Fitting a minibinder to a GAF domain-containing protein

How can a small protein grip a surface where oily and charged side chains lie side by side? This site on a GAF domain-containing protein offers helices bearing leucine, isoleucine and alanine among polar residues, and an acidic loop beside them. A binder has to cover the nonpolar parts without stranding the charges.

The target sequence: MTKAQDYRLTNAQLEAIIGDETNLIANLSNAAALLFENLKDINWSGFYLFEEASGELVLGPFQGKVACIRIPVGRGVCGTAFQKKESLFVNDVHEFPGHIACDARSQSEIVIPLEKNGKIIGVLDIDAPIKARFDQEDQEHLETFVQLLLKNSSL

The starting binder, 63 residues long: MEDFSIEELEKYIDALQRYAKALSFIPPDEMVGGGVTRLQRSRRIAAYIEKAQRILARKRAAQ

The predicted pose of the binder on its target:
């Protein structure tokens, strides 16, 4: 299957399974699982959620090996994407200034902000064990995926 | 969904069947979020599966 076919399948499954469910954590949990099941050549898919009290990103629902529990805003790919409110993909994580190496197997990464109604609440983060796994096509599909995910979720 | 490949349809149906099986362990009148009972959600999931199965059968017959 092509990359576009993997994403349209994943979006169709997400939409059917989350339905009218409004619980954010439940929807994030199934979203991480669908991405991990359907995307080729990834080793981690999950979320970091902004904690107002600490001012940090905190590990949310995920699939893959254990990860960093907290990421400061502005640090690493996740912290930078959150701070800038912009999607980022990195061809080689070891060349990214301020990279936080939570899993030594990760070679490339894509991060998509979770934003609804002008409020950013965290990021979607996907790691791959090969370089240059993600490109602009992945970013556009994942931005659509996040829009579907947040449509019915209570923030 | 009419333009989904046989492989895409098979994967779509598999994921929804696993979800439908998980739902079957919940009492039918229990609320399961989104303002619906478990039975209502199960019926919606079954309808999605049946639609995908009909498309899959047509594509397999046309091979």
């Amino acid at each position: 299957m092509t990359k576009a076919q993997d994403y349209r399948l994943t979006n169709a499954q997400l939409e059917a399974i989350i339905g009218d469910e409004t619980n954010l954590i439940a929807n994030l949990s199934n979203a991480a699982a669908l991405l991990f099941e359907n995307l080729k050549d990834i080793n981690w898919s999950g979320f970091y959620l902004f904690e107002e009290a600490s001012g940090e990103l905190v590990l949310g629902p995920f699939q893959g090996k254990v990860a960093c529990i907290r990421i400061p805003v502005g640090r690493g790919v996740c912290g930078t994407a959150f701070q800038k409110k912009e999607s980022l993909f990195v061809n080689d994580v070891h060349e990214f200034p301020g990279h936080i190496a939570c899993d030594a197997r990760s070679q490339s990464e894509i991060v998509i902000p979770l934003e609804k109604n002008g409020k950013i609440i965290g990021v979607l983060d996907i790691d791959a064990p090969i370089k240059a796994r993600f490109d602009q096509e992945d970013q556009e599909h994942l931005e659509t995926f996040v829009q579907l995910l947040l449509k019915n979720s209570s923030l | 969904m009419e333009d989904f490949s046989i492989e895409e349809l098979e994967k779509y149906i598999d994921a929804l069947q696993r979800y439908a099986k998980a739902l079957s362990f919940i009492p039918p009148d229990e609320m399961v979020g989104g303002g619906v009972t478990r039975l209502q959600r199960s019926r919606r999931i079954a309808a999605y599966i049946e639609k995908a199965q009909r498309i899959l059968a047509r594509k397999r017959a046309a091979q």

Nothing here is tested at the bench, so every structure and every effect on binding is a model's prediction.

At the start, the binder's opening loop and first helix lie along the target from M1 to I17, with binder R18 reaching target E37. Its second helix meets target A16 and D20. Each variant is built on the working design, the best so far, and compared with it.

Q: What happens when the binder takes D3Q, Y12V, G34R and R44T?

A: The variant ranks far lower, and the model cannot place it reliably. In the starting binder, D3 pairs with target R8, R44 pairs with target D20, and Y12 covers target A12 and Q13, while G34 only grazes the acidic loop. Removing those charges and shrinking the ring could each be costly, but their effects cannot be separated.

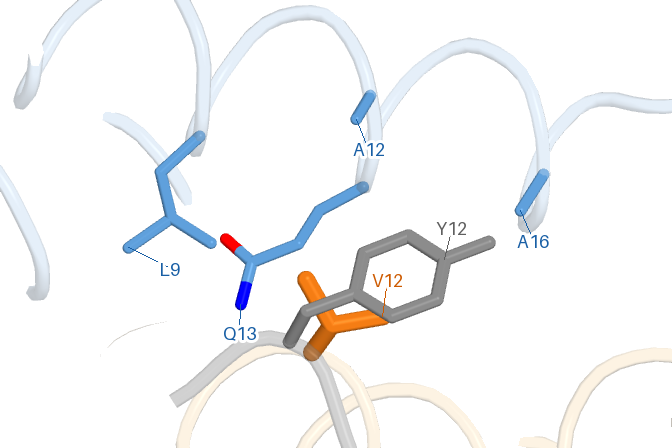
Binder Y12V near target L9, A12, Q13 and A16, with the old side chain gray, the new one orange and target residues blue. Here and below, any dashes link polar atoms that lie close in one sampled model; the description keeps to bonds found in a majority of the models.

Q: How do Y12F, R18I and R41Y fare?

A: They bring a large predicted loss. Binder F12 adds target L9 and A16 to the tyrosine's contacts, and Y41 hydrogen-bonds to the backbone of target I17. However, I18 gives up the salt bridge to target E37, and binder A15 and L16 slip off target Q13 and I17. The new contacts apparently fail to make up for a looser first helix.

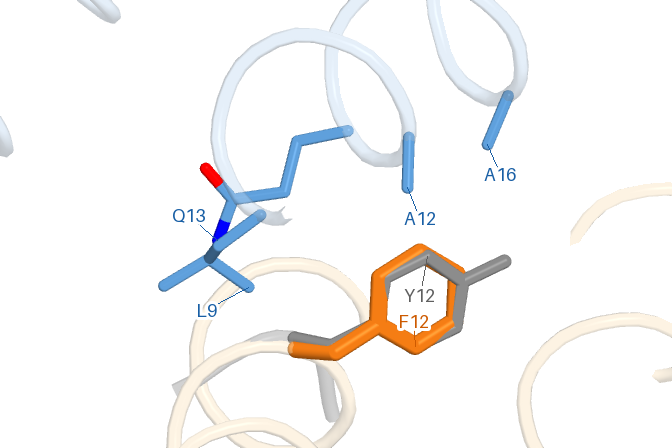
Binder Y12F with target L9, A12, Q13 and A16.

Q: What about K11R and A15L, both in the first helix?

A: The pair is expected to enhance affinity, and it enters the working design. Like the lysine, binder R11 touches target L9 and makes a backbone hydrogen bond with Q13. It also reaches target M1, forms a salt bridge with D6 and hydrogen-bonds to N38, despite the like charge of target K40 nearby. Arginine's broad tip suits several polar partners at once.

Binder L15 extends beyond target Q13 to I17 and L34, plausibly covering nonpolar surface that alanine cannot reach, and binder Y12 gains target L9. Either swap, or both, may account for the improvement.

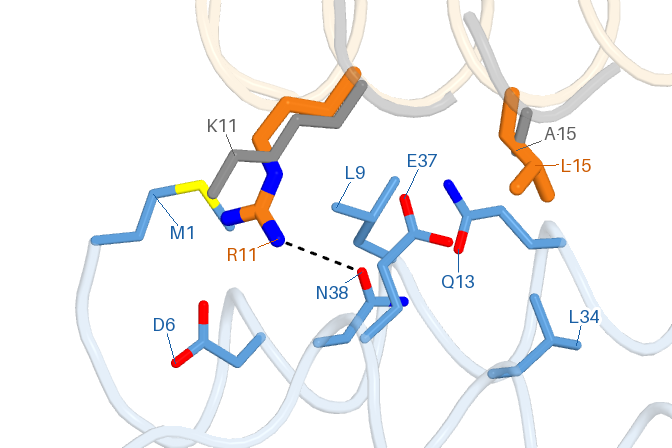
Binder K11R and A15L with target M1, D6, L9, Q13, L34, E37 and N38.

Q: Where do D3P, E8A, R11H and Y12V leave the design?

A: It ranks much lower, with no trustworthy pose. Binder D3 and E8 lose the charges that pair with target R8, and valine offers less cover for target L9, A12 and Q13. Histidine, short and mostly neutral, is probably a poor substitute for arginine between target D6 and N38.

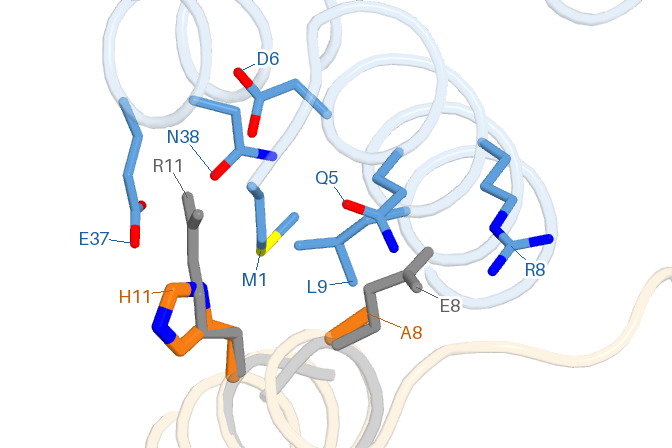
Binder R11H and E8A, laid onto the earlier design's pose, with target M1, Q5, D6, R8, L9, E37 and N38.

Q: And if R11H comes with E8V, R18N and Y48L?

A: The combination is predicted to be strongly deleterious, and its placement is uncertain. Valine cannot reproduce binder E8's polar bonds to target Q5 and R8, nor can asparagine form R18's salt bridge with target E37. The binder ring resting on target A16 also goes, so histidine cannot be singled out.

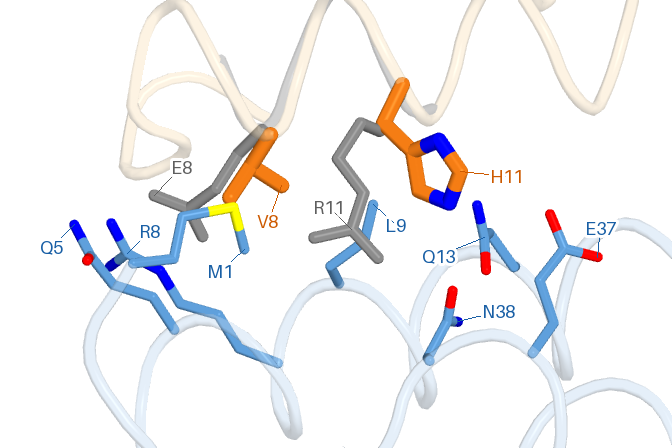
Binder R11H and E8V, laid onto the earlier design's pose, with target M1, Q5, R8, L9, Q13, E37 and N38.

Q: What is the effect of D3N, E8D and L16A?

A: These swaps are expected to reduce affinity sharply, and no dependable complex emerges. Binder position 3 loses its charge beside target R8, while position 8 keeps its charge on a shorter arm. Alanine trims the leucine lying against target A16 and I17. Even modest chemical changes may add up when reach matters.

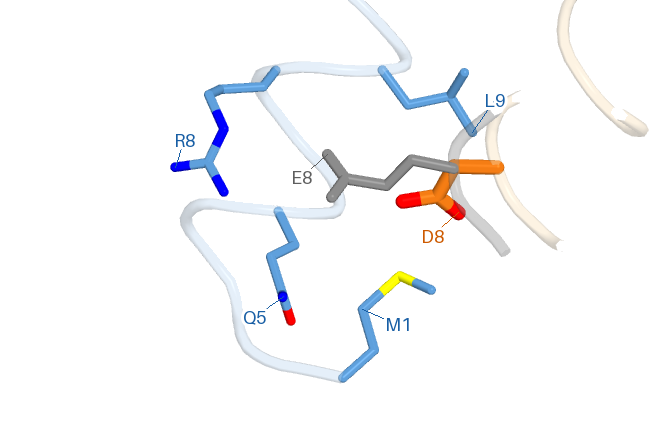
Binder E8D with target M1, Q5, R8 and L9.

Q: How does the binder respond to E7V, E30T, V32A and R43I?

A: The result is a predicted gain, and all four swaps are carried forward. Binder V7 rests on target M1 as the glutamate did, A32 still only brushes target E21, and positions 30 and 43 make no lasting contact. Elsewhere, binder R41 gains a hydrogen bond to the backbone of target I18, while D3 loses its salt bridge to target R8. Valine is a reasonable neighbour for methionine, but the contacts do not clearly explain the gain.

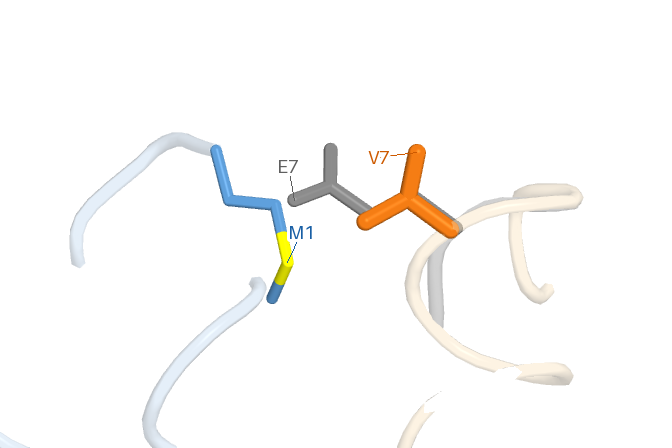
Binder E7V with target M1.

Q: What follows from D3E, L15I, L16F and I45Y?

A: A steep predicted loss follows, with the binder's position unresolved. Binder L15 normally meets target Q13 and L34, and L16 meets target A16. Isoleucine branches nearer the backbone and phenylalanine is bulkier, so both may fit poorly. The longer acid near target R8, or the new ring at position 45 near target A16, could also contribute.

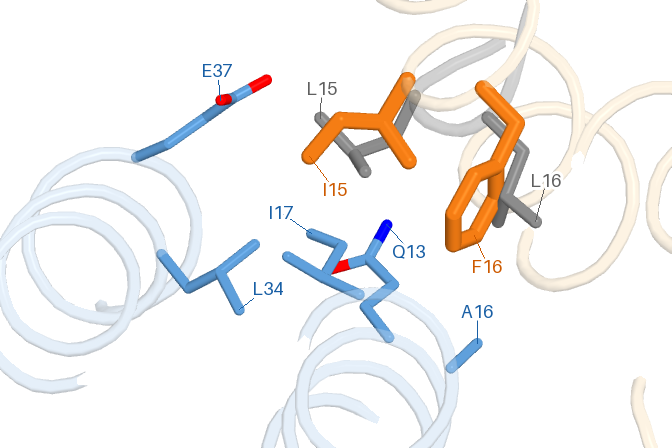
Binder L15I and L16F with target Q13, A16, I17, L34 and E37.

Q: Suppose the swaps are L15K, G34N and I45Y?

A: This variant ranks lower. Binder K15 forms a salt bridge with target E37 and touches I17, but leaves L34. Binder N34 and Y45 hydrogen-bond to the backbones of target D20 and I17, respectively. Meanwhile, binder R11 loses target M1 and D6, and Y12 shifts from target L9 toward A16. The new polar bonds seem not to repay the disturbance along the first helix.

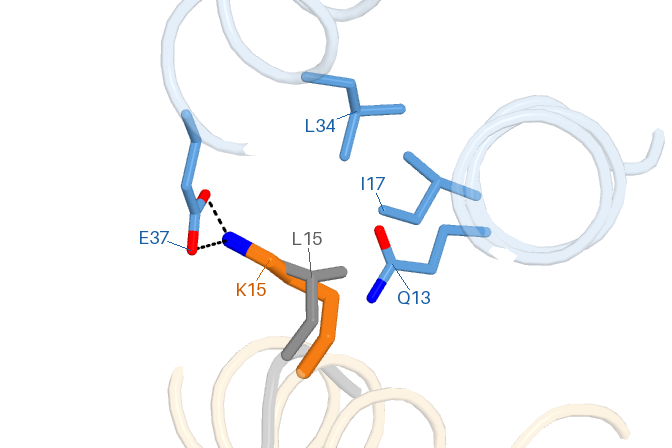
Binder L15K with target Q13, I17, L34 and E37.

Q: What do D3E, S5L, Y12A and G33R do?

A: They are predicted to be highly deleterious, leaving no credible pose. Alanine removes the binder ring covering target L9, A12 and Q13, which makes it a natural suspect. Yet the other swaps lengthen binder side chains near target R8 and the acidic loop, and may also interfere.

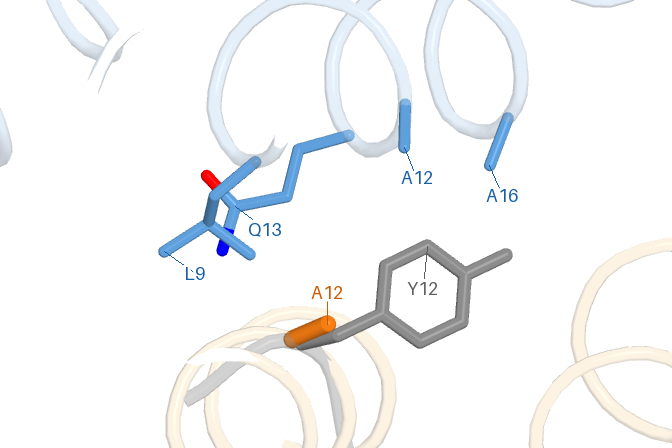
Binder Y12A, laid onto the earlier design's pose, with target L9, A12, Q13 and A16.

Q: How do D14E, G34N and Q40E compare?

A: They are predicted to be about neutral, so the working design stays. Where glycine scarcely meets target D20, binder N34 rests against it and hydrogen-bonds to its backbone, and binder V36 joins in. Binder R11 loses target M1, and R41 its bond to target I18, which may offset those additions. Neither new glutamate makes a steady contact.

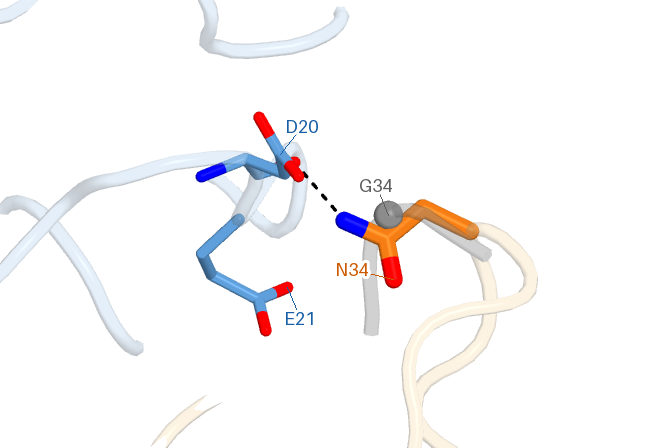
Binder G34N with target D20 and E21.

Q: What comes of F4L, R11E, Y12L and Y19I?

A: The ranking falls a long way, and the model finds no convincing arrangement. The binder gives up aromatic rings that cover target R8, L9, A12, Q13 and I17. It also puts a negative charge where R11 pairs with target D6. Thinner packing and repulsion are both plausible causes.

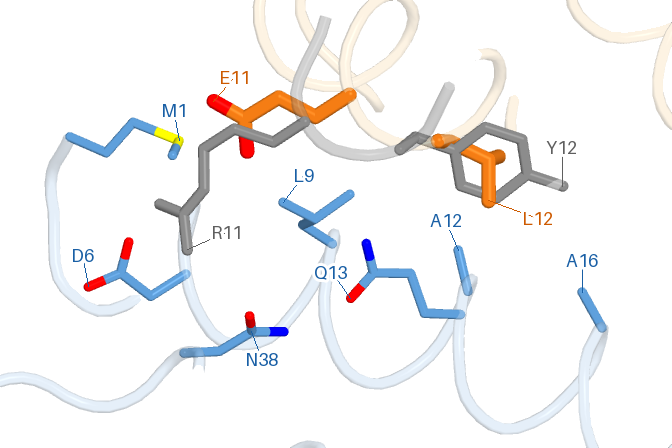
Binder R11E and Y12L with target M1, D6, L9, A12, Q13, A16 and N38.

Q: What about F4Y, L15F and R44N?

A: Expected affinity drops substantially. Binder Y4 hydrogen-bonds to the backbone of target R8 but abandons L9 and A12, perhaps because its hydroxyl needs a polar partner. Binder F15 keeps target Q13 and L34 and adds I17, though R11 loses its bond with target Q13. Binder N44 drops the salt bridge to target D20. Restoring binder D3's salt bridge to target R8 does not rescue the variant.

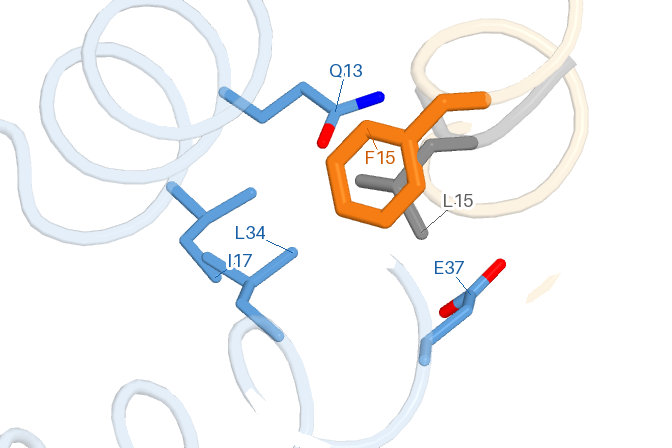
Binder L15F with target Q13, I17, L34 and E37.

Q: How does the design fare with E8N and Y19Q?

A: It suffers a large predicted loss. Binder E8 touches target M1, hydrogen-bonds to Q5 and pairs with R8, whereas the shorter, neutral N8 touches only L9. Binder Q19 still meets target I17, but D3 loses its bond to target R8 and L15 leaves target L34. Position 8 looks the likelier cause, although it is not changed alone.

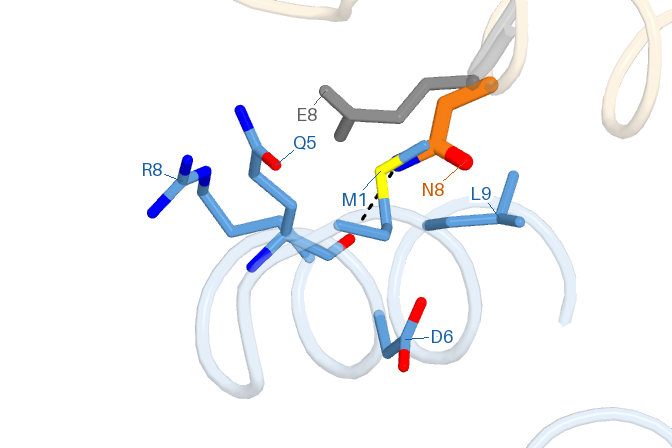
Binder E8N with target M1, Q5, D6, R8 and L9.

Q: What happens with the loop swaps S5F and A32N?

A: The variant ranks far lower and cannot be positioned with confidence. Binder S5 only skims target Q5 and R8, and A32 skims target E21, so the old contacts explain little. Larger side chains might crowd the interface or reshape the loops.

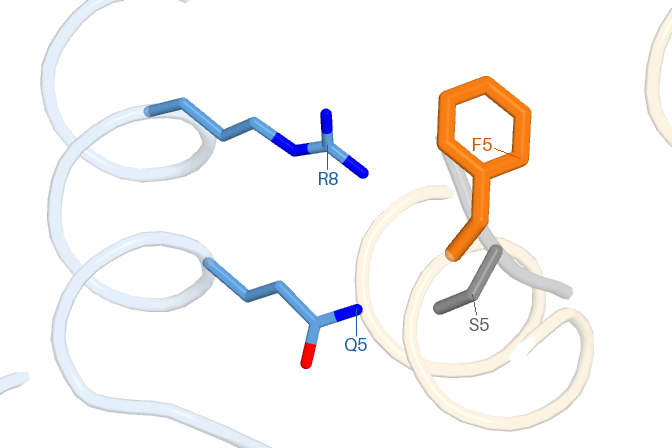
Binder S5F, laid onto the earlier design's pose, with target Q5 and R8.

Q: And if G34N and Q40E come with M31D?

A: The set is predicted to be beneficial and becomes the working design. Binder N34 hydrogen-bonds to target D20, including its backbone, something glycine has no side chain to do. Binder V36 rests on that aspartate, R41 trades its bond to target I18 for a salt bridge with D20, and R44 bonds to the backbone of target A16. Binder R11 loses target M1.

Neither binder D31 nor E40 holds a steady contact. Because G34N and Q40E are about neutral alongside D14E, the gain appears to depend on having M31D, leaving D14 alone, or both. D31 may act indirectly by shaping the loop.

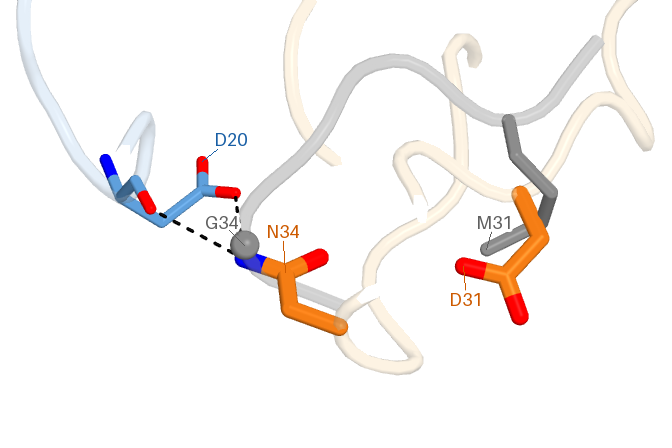
Binder G34N and M31D with target D20.

That variant is the best overall and ranks far higher than the start, with a confidently predicted interface. It carries E7V, K11R, A15L, E30T, M31D, V32A, G34N, Q40E and R43I.

The final sequence: MEDFSIVELERYIDLLQRYAKALSFIPPDTDAGNGVTRLERSIRIAAYIEKAQRILARKRAAQ

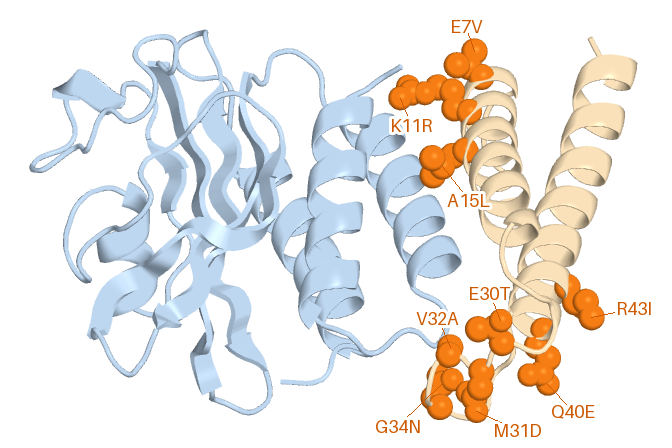
The whole final complex, with the target pale blue, the binder pale orange and side chains that differ from the start as orange spheres.

What does this target want? The predictions favor a nonpolar stripe on the binder: F4 and Y12 over target L9 and A12, V7 against M1, L15 against Q13 and L34, L16 and Y48 on A16, and Y19 on I17. Around it they favor matched charges, with binder D3 and the long acid E8 facing target R8, R11 spanning target D6 and N38, and R18 meeting target E37. At the acidic loop they favor binder N34's amide and V36 beside target D20, R41 pairing with D20 and E21, and R44 bonding to the nearby backbone.

They disfavor replacing binder E8, R11, Y12 or L15, shrinking the aromatic rings, and stripping the charge from R18 or R44. Since swaps always come in groups, these are patterns rather than verdicts on single residues. New contacts look most useful when the first helix keeps its main ones.